The target is a YopX protein domain-containing protein from Rotaria.

Target sequence: MTINRSWLDGVWHGWGHTSFTWPIQLTVDSRTNSYILDYVGLGGKSRLERLEELDQEVYFREHLIEGENFSDQDLFIIYKIDENRLEFIAFDDKNLSISTNNVIGTGIMVKEINN

Starting nanobody, numbered sequentially along the chain: QVQLQESGGGLVQTGGSLRLSCKASGRTSDIKAMAWSRQAPGKQREFVASILRSGLLTYYSGSVKGRFTVSRDNAKETVYLQMNDLKPEDSAVYYCAAKTGDYGFIFEDAYDYWGRGTQVTVSS

The two are predicted to dock like this:
């Protein structure tokens, strides 16, 4: 079996925005199917379930694993901007049937690089 | 190259239903998503709905969500738009679109192939 590395592999730091800014860290190991989103300093943590991946965007279902007063089952679309930058849109939609009326946040992330 | 042919447009009364079809041909294996847009006279074109090639995820504009359903038949390389509870405001030319790029499933400007359109007219 060939194990393919995702362009998402690594650790990403950033923030999302709605009516306020929420800092995040995304930790990805695609070989073990591990996608962990930490709402840094807010007490929330989620696992992202990969639904489908294209070369420059990936679709995720969020599964809340820690925290109170965090939404669960949100849909994330994560876009590759370049090797070190991502953008994303989060939707409050439980049915895989999204609309602009369901956007709950947008944001960016930057890759942590260890050389 | 990808070619798109819409069908199923016509005249329907308010509250009625209509089903549009769009058949893709050519290099259809390159298609990553398909979509519907519409344009009424004197108005800007409006992105209506889109669907990933897999059929897993759909997107709708707020004006049609709950009334319209986009779906896909993989064996026929055809996408459908089921339009229920039609209103006069839904009258427009409906265009089928396909994207081959890997970015922008929900953004109209990411769609690079377009059909000629089919007219939908909703009478009172």
């Amino acid at each position: 079996m060939t194990i393919n590395r995702s362009w998402l592999d690594g650790v990403w730091h950033g923030w999302g925005h709605t009516s306020f800014t929420w800092p995040i860290q995304l930790t990805v190991d695609s070989r073990t199917n591990s996608y962990i989103l930490d709402y840094v300093g807010l007490g929330g943590k989620s696992r992202l379930e990969r639904l489908e991946e294209l070369d420059q965007e990936v679709y995720f279902r969020e599964h809340l694993i820690e925290g109170e007063n965090f939404s669960d089952q949100d849909l994330f679309i994560i876009y590759k901007i370049d090797e070190n930058r991502l953008e994303f849109i989060a939707f409050d939609d439980k049915n895989l049937s999204i609309s602009t009326n369901n956007v709950i946040g947008t944001g960016i992330m930057v890759k942590e690089i260890n050389n | 190259q990808v070619q798109l042919q819409e069908s199923g447009g016509g005249l329907v009364q308010t509250g009625g239903s209509l089903r549009l079809s769009c058949k893709a041909s050519g290099r259809t294996s390159d298609i990553k998503a398909m979509a519907w847009s519409r344009q009424a006279p004197g108005k800007q074109r409006e992105f209506v709905a889109s669907i990933l090639r897999s059929g897993l995820l759909t997107y709708y504009s707020g004006s049609v969500k709950g009334r319209f359903t986009v779906s896909r038949d993989n064996a026929k390389e055809t996408v459908y738009l089921q339009m229920n509870d039609l209103k006069p405001e839904d009258s427009a030319v409906y265009y089928c679109a396909a994207k081959t790029g890997d970015y922008g499933f929900i953004f109209e400007d990411a769609y690079d192939y377009w059909g000629r359109g089919t007219q939908v007219t909703v009478s009172s």

Every structure and outcome here comes from computer prediction, and nothing has been measured at the bench.

## Candidate 1: L57I/Y103R

The L57I/Y103R variant, set against the starting design, is predicted to be a roughly equivalent binder. In the binder's CDR2, L57 rests against target Y59, L75, L96 and I98, while isoleucine keeps only Y59. In CDR3, Y103 lies against target Y79, while arginine just grazes target E57. Binder K32 gains a salt bridge to target D55, and binder G104 loses its backbone hydrogen bond to target E57. Gains and losses may cancel, and the starting nanobody remains our working design.

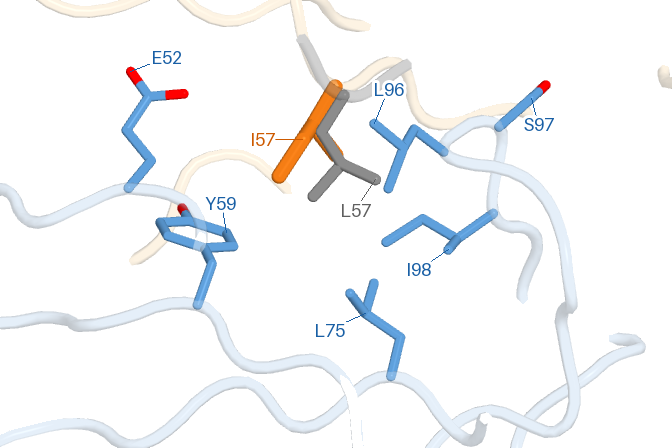
L57I near target Y59, L75, L96 and I98, with the old side chain gray, the new one orange and the target's residues blue. Throughout, dashed lines are the polar contacts of just the one model drawn; a bond that most other predictions lack is treated as absent in the text.

## Candidate 2: D102Q/Y103R

Bearing D102Q/Y103R, the binder is expected to hold the target less strongly. Its CDR3 residue D102 sits against target D55, acid beside acid. Glutamine removes that pairing, while arginine takes away the ring that meets target Y79. The variant has no reliable placement, so we cannot inspect its contacts.

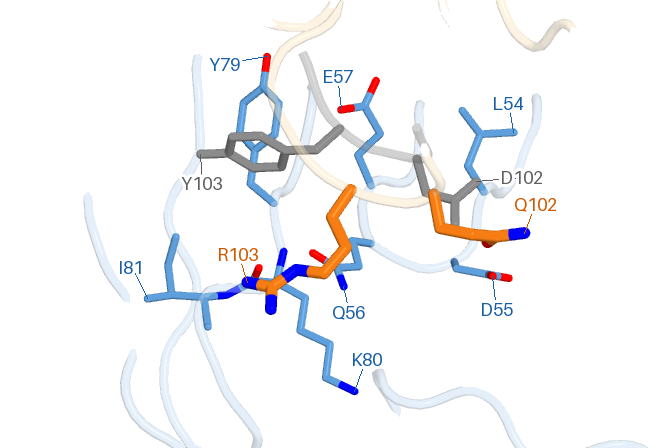
D102Q/Y103R laid onto the working design's pose, near target D55, Q56, E57 and Y79.

## Candidate 3: Y103R

Introducing Y103R alone sharply lowers predicted affinity and leaves the pose uncertain. Losing the aromatic contact with target Y79 is a plausible cause. Yet the same arginine is tolerated alongside L57I, so its effect evidently depends on the rest of the binder.

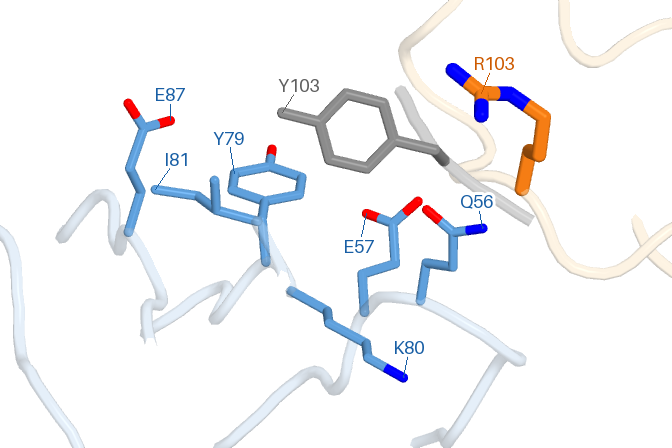
Y103R near target Q56, E57, Y79 and K80.

## Candidate 4: F105L/I106F

For F105L/I106F, the model gives severely impaired binding. Binder F105 leans on target Y59, with its backbone hydrogen-bonded to target E57. Binder I106 lightly brushes a hydrophobic patch of target I77, Y79, I89, F91 and I98. Moving the ring one position along may suit neither site, but without a dependable pose we cannot separate the two effects.

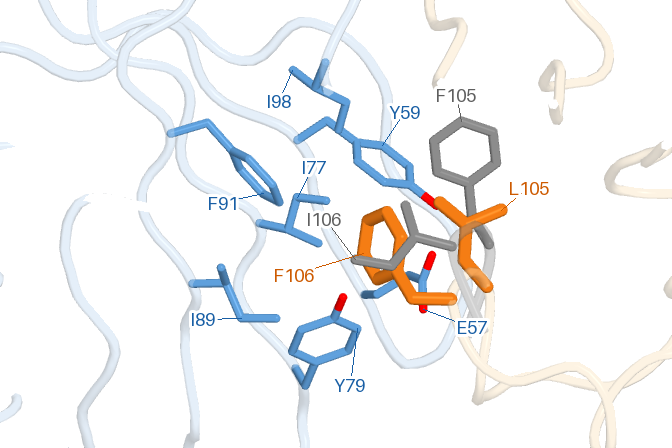
F105L/I106F laid onto the working design's pose, near target Y59, I77, Y79, I89 and F91.

## Candidate 5: G104S

The computed verdict on G104S is reduced binding. Binder G104 hydrogen-bonds through its backbone to target E57, and the serine variant finds no clear position on the target. Glycine permits tight approaches and unusual backbone angles, which this part of CDR3 may need.

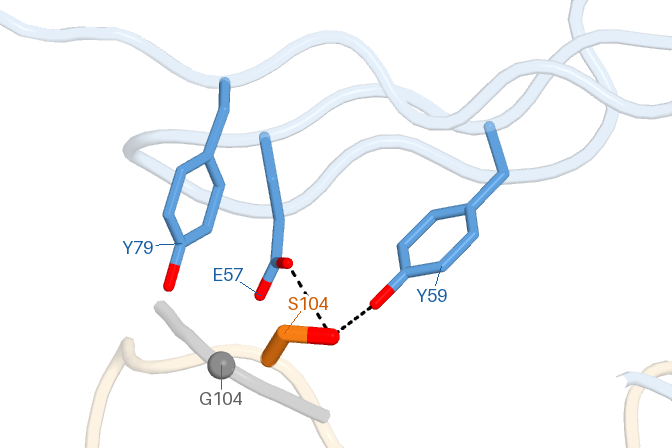
G104S near target E57, Y59 and Y79.

## Candidate 6: L56A/L57S

The L56A/L57S variant is modelled as a far weaker binder than the working design. Binder L56 covers target L51 and L96, and binder L57 fills the neighboring hydrophobic surface. Alanine and serine are much smaller, and serine is polar, so the pair probably gives up too much buried surface. No convincing complex emerges.

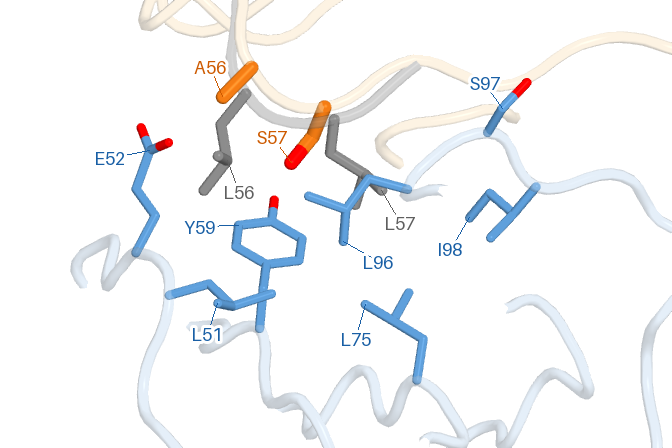
L56A/L57S laid onto the working design's pose, near target L51, Y59, L75, L96 and I98.

## Candidate 7: L57I/F107I

With L57I/F107I, the nanobody is predicted to bind much less strongly, and its placement is unresolved. Binder F107, in CDR3, normally rests on target Y79, and isoleucine lacks its broad, flat face. Having seen L57I tolerated once, we might suspect F107I, but neither replacement is isolated here.

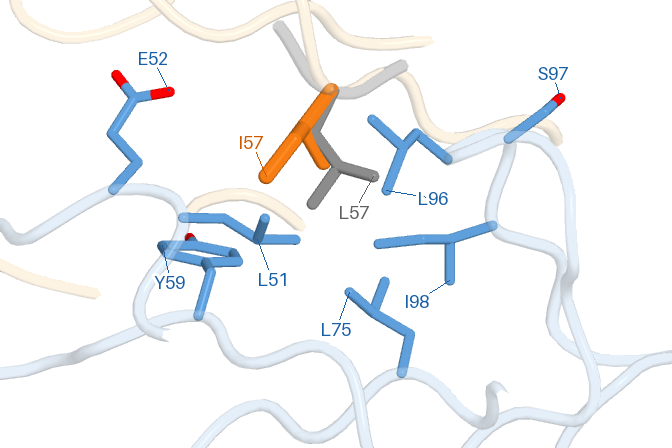
L57I near target Y59, L75, L96 and I98.

## Candidate 8: D102S/I106L

Introducing D102S/I106L lowers the expected affinity. Serine removes the binder's charge beside target D55, and leucine shifts a branch at the edge of the patch around target I89 and F91. Both look mild, and neither the old contacts nor the uncertain new pose explains the loss.

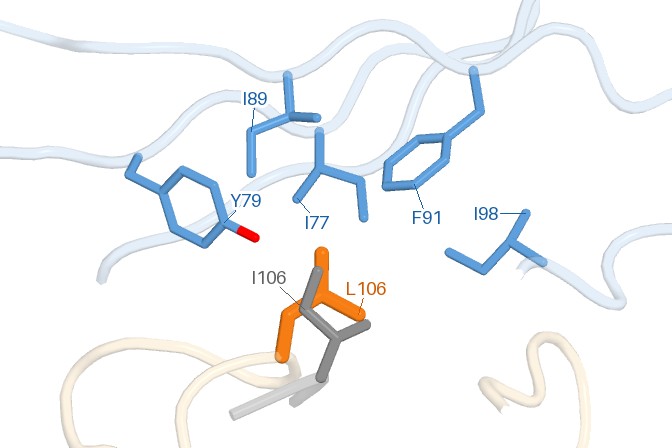
I106L near target I77, Y79, I89, F91 and I98.

## Candidate 9: L57V/T58A

The prediction for L57V/T58A is greatly impaired binding, with no trustworthy pose. Binder T58 pairs its backbone with target L96 and I98, as in a β-sheet, and adds a further hydrogen bond to the backbone of L96. Alanine lacks the hydroxyl and favors strands less, while valine reaches less far than leucine. Together they may loosen the hold of CDR2.

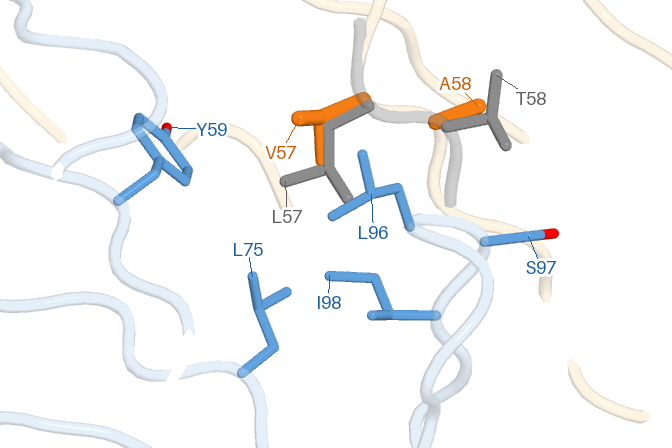
L57V/T58A near target Y59, L75, L96, S97 and I98.

## Candidate 10: F105L/F107L

The modelled verdict on F105L/F107L is weaker binding. The binder's two phenylalanines meet target Y59 and Y79, respectively. Leucines keep the hydrophobic character, yet the variant does not dock convincingly, which suggests that ring shape matters at one or both sites.

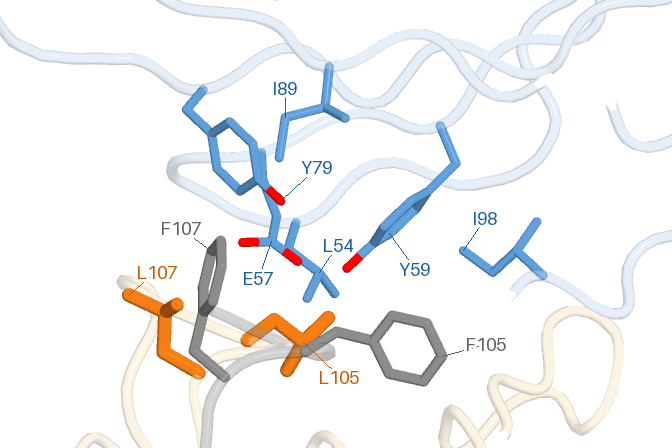
F105L/F107L laid onto the working design's pose, near target E57, Y59 and Y79.

## Candidate 11: D102Q

Set against the working design, the D102Q variant is predicted to be a much weaker binder. We might expect relief from removing a negative charge next to target D55, but instead the pose becomes uncertain. The contacts do not tell us why.

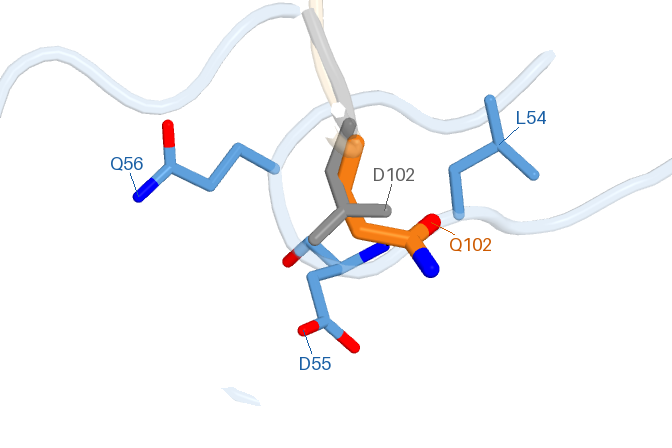
D102Q near target L54, D55 and Q56.

## Candidate 12: F107H

Bearing F107H, the binder is computed to grip the target less firmly, with no settled orientation. Histidine keeps a ring, but a smaller and more polar one. As a single replacement, it suggests that target Y79 prefers a hydrophobic partner like phenylalanine.

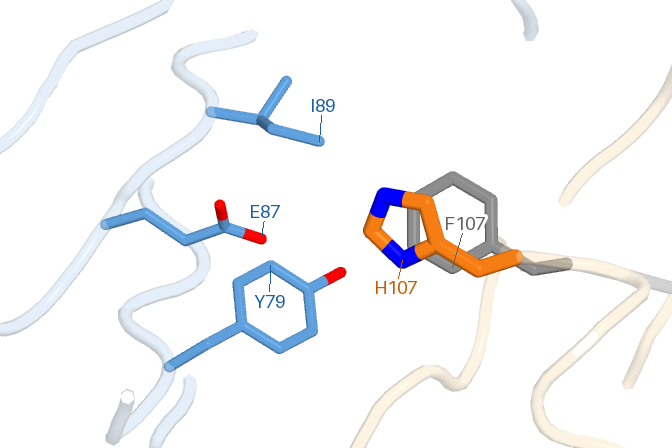
F107H near target Y79, E87 and I89.

## Candidate 13: D102N

Introducing D102N cuts predicted affinity steeply. Asparagine nearly matches the shape of aspartate without its charge, and still no reliable complex forms in the model. Neutralizing the residue beside target D55 is apparently no remedy in this version of the loop.

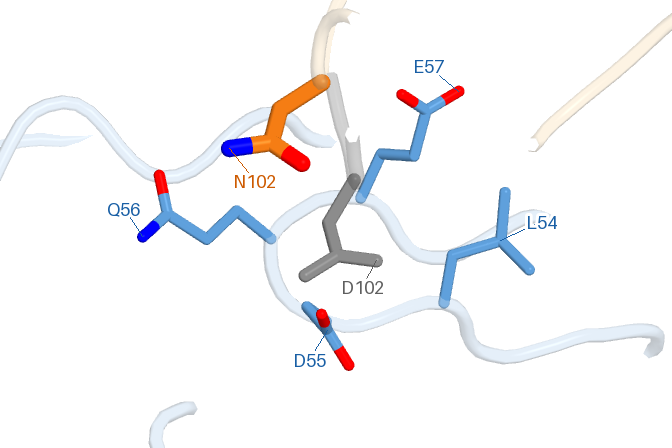
D102N near target L54, D55, Q56 and E57.

## Candidate 14: Y103N/F105W

For Y103N/F105W, the calculation shows badly impaired binding. Asparagine removes the binder's ring from target Y79, while tryptophan brings a larger one to target Y59. Lost contact, crowding or both could be responsible, and the pose is too doubtful to decide.

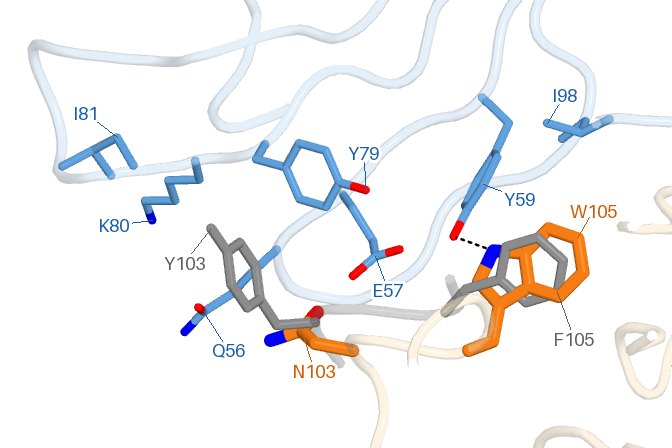
Y103N/F105W near target E57, Y59 and Y79.

## Candidate 15: K99E/Y103K

The predicted verdict on K99E/Y103K is greatly reduced binding. Binder K99, in CDR3, has no steady contact with the target. Glutamate reverses its charge, perhaps unfavorably for a loop facing acidic target D55 and E57, and lysine at 103 gives up the ring against target Y79. The new contacts cannot be read with confidence.

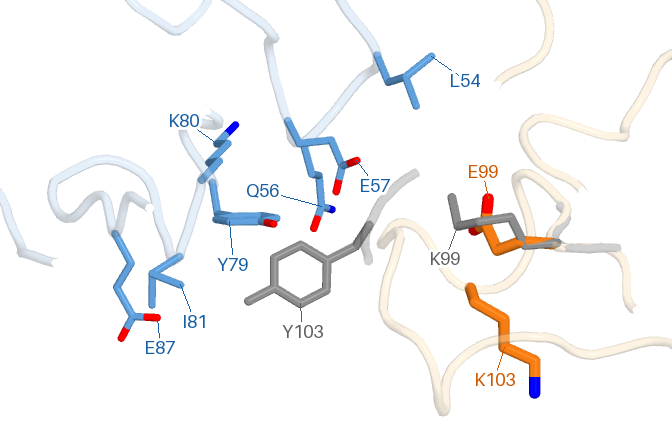
K99E/Y103K laid onto the working design's pose, near target L54, E57 and Y79.

## Candidate 16: K99L/Y103R

The K99L/Y103R variant is predicted to be a far stronger binder, and it becomes the working design. Binder L99 only skims target L54. But R103, where tyrosine met just target Y79, now lies along target Q56, E57 and Y79 and hydrogen-bonds to the backbone of target K80. Binder D102 gains backbone hydrogen bonds with target D55 and Q56, and binder K32, in CDR1, forms a salt bridge with target D55.

Since Y103R alone fares so poorly, K99L makes the difference in that background, perhaps by letting CDR3 settle closer to the target. We have no result for K99L alone, so we carry the two forward as a pair.

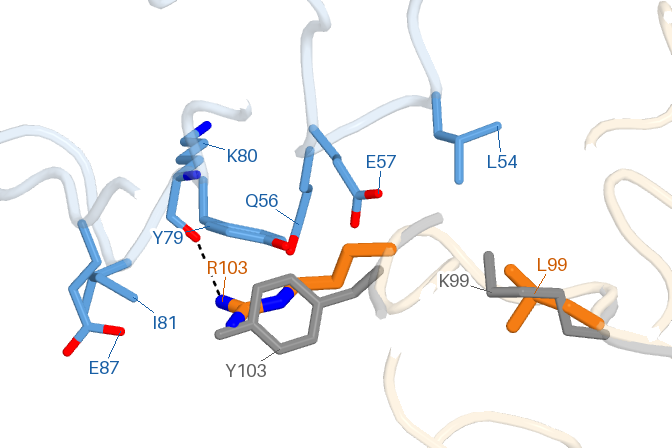
K99L/Y103R near target L54, Q56, E57, Y79 and K80.

## Candidate 17: L56A/D102Y

Carrying L56A/D102Y, the binder is expected to bind far less strongly than the new working design. Alanine shortens the side chain covering target L51 and L96, and tyrosine puts a bulky ring where the binder's backbone now pairs with target D55 and Q56. Either could explain the loss of a well-defined pose.

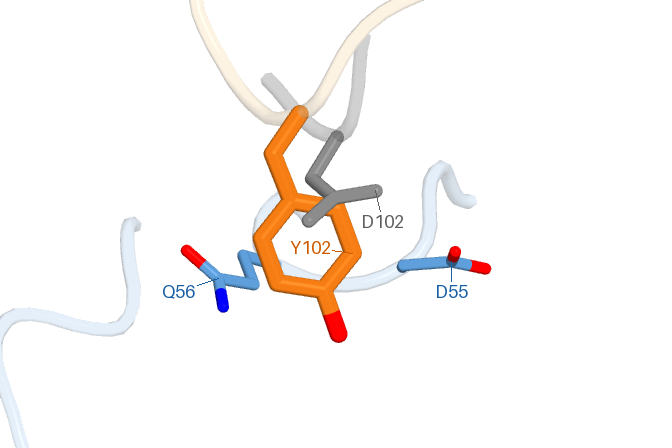
D102Y laid onto the working design's pose, near target D55 and Q56.

## Candidate 18: L52R/F105Y

Introducing L52R/F105Y markedly lowers modelled affinity. Binder L52, in CDR2, rests against target E52 and Y59, and binder F105 shares that same tyrosine. Arginine could in principle pair with target E52, but no credible pose appears. Adding a charge and a hydroxyl around target Y59 may spoil its hydrophobic cover.

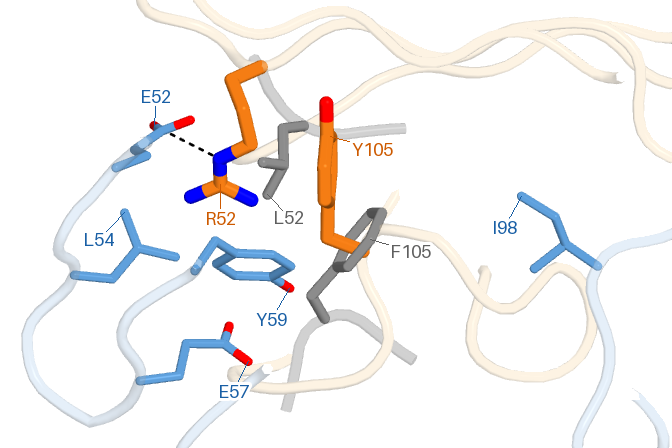
L52R/F105Y near target E52, E57 and Y59.

## Candidate 19: D102Q

This time the model gives improved binding for D102Q, and the replacement joins the working design. Binder Q102 keeps the backbone hydrogen bonds and packing with target D55 and Q56, sheds the like charge beside D55, and adds a hydrogen bond to Q56. The same replacement is very costly in the starting nanobody. Presumably it pays only once K99L/Y103R has seated the loop.

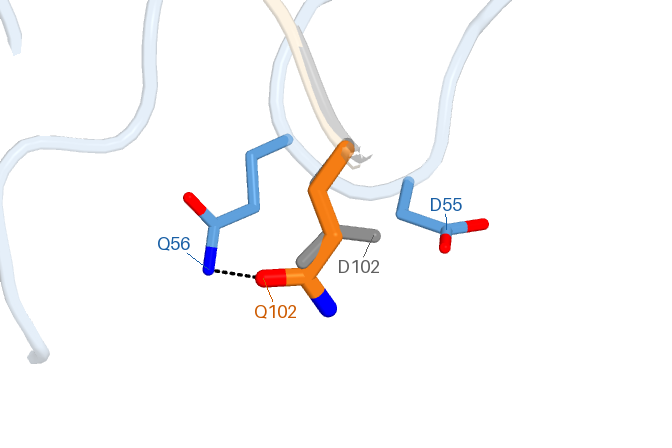
D102Q near target D55 and Q56.

## What this target wants

The best design overall is K99L/D102Q/Y103R, predicted to bind far better than the start, with a confidently modelled interface.

Final sequence: QVQLQESGGGLVQTGGSLRLSCKASGRTSDIKAMAWSRQAPGKQREFVASILRSGLLTYYSGSVKGRFTVSRDNAKETVYLQMNDLKPEDSAVYYCAALTGQRGFIFEDAYDYWGRGTQVTVSS

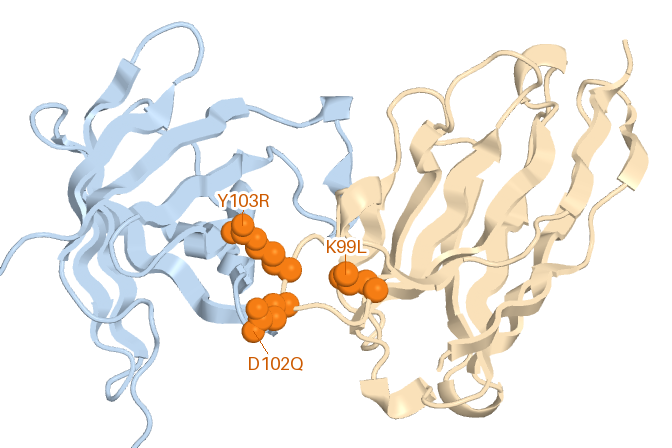
The whole final complex, with the target pale blue, the binder pale orange and the side chains at K99L/D102Q/Y103R as orange spheres.

The predictions favor keeping the binder's CDR2 largely as it is. Leucines at 52, 56 and 57 cover target L51, Y59, L75, L96 and I98, while binder T58 and framework Y60 pair their backbones with the target around L96 and I98. Binder Y59 and K65 extend that contact to target S99, and binder S54 hydrogen-bonds to target E52, though these positions go untested.

In CDR3, they favor glycine at 104 and phenylalanines at 105 and 107, facing target E57, Y59 and Y79. Near the target's D55 and Q56, they favor a combination on the binder: hydrophobic L99, long and positive R103, and neutral, hydrogen-bonding Q102, with K32 supplying a countercharge to D55.

They argue against shrinking the CDR2 leucines, swapping out the two phenylalanines, or making D102Q or Y103R alone. Much of that evidence comes from paired replacements and uncertain poses, so judge each side chain together with the loop that carries it.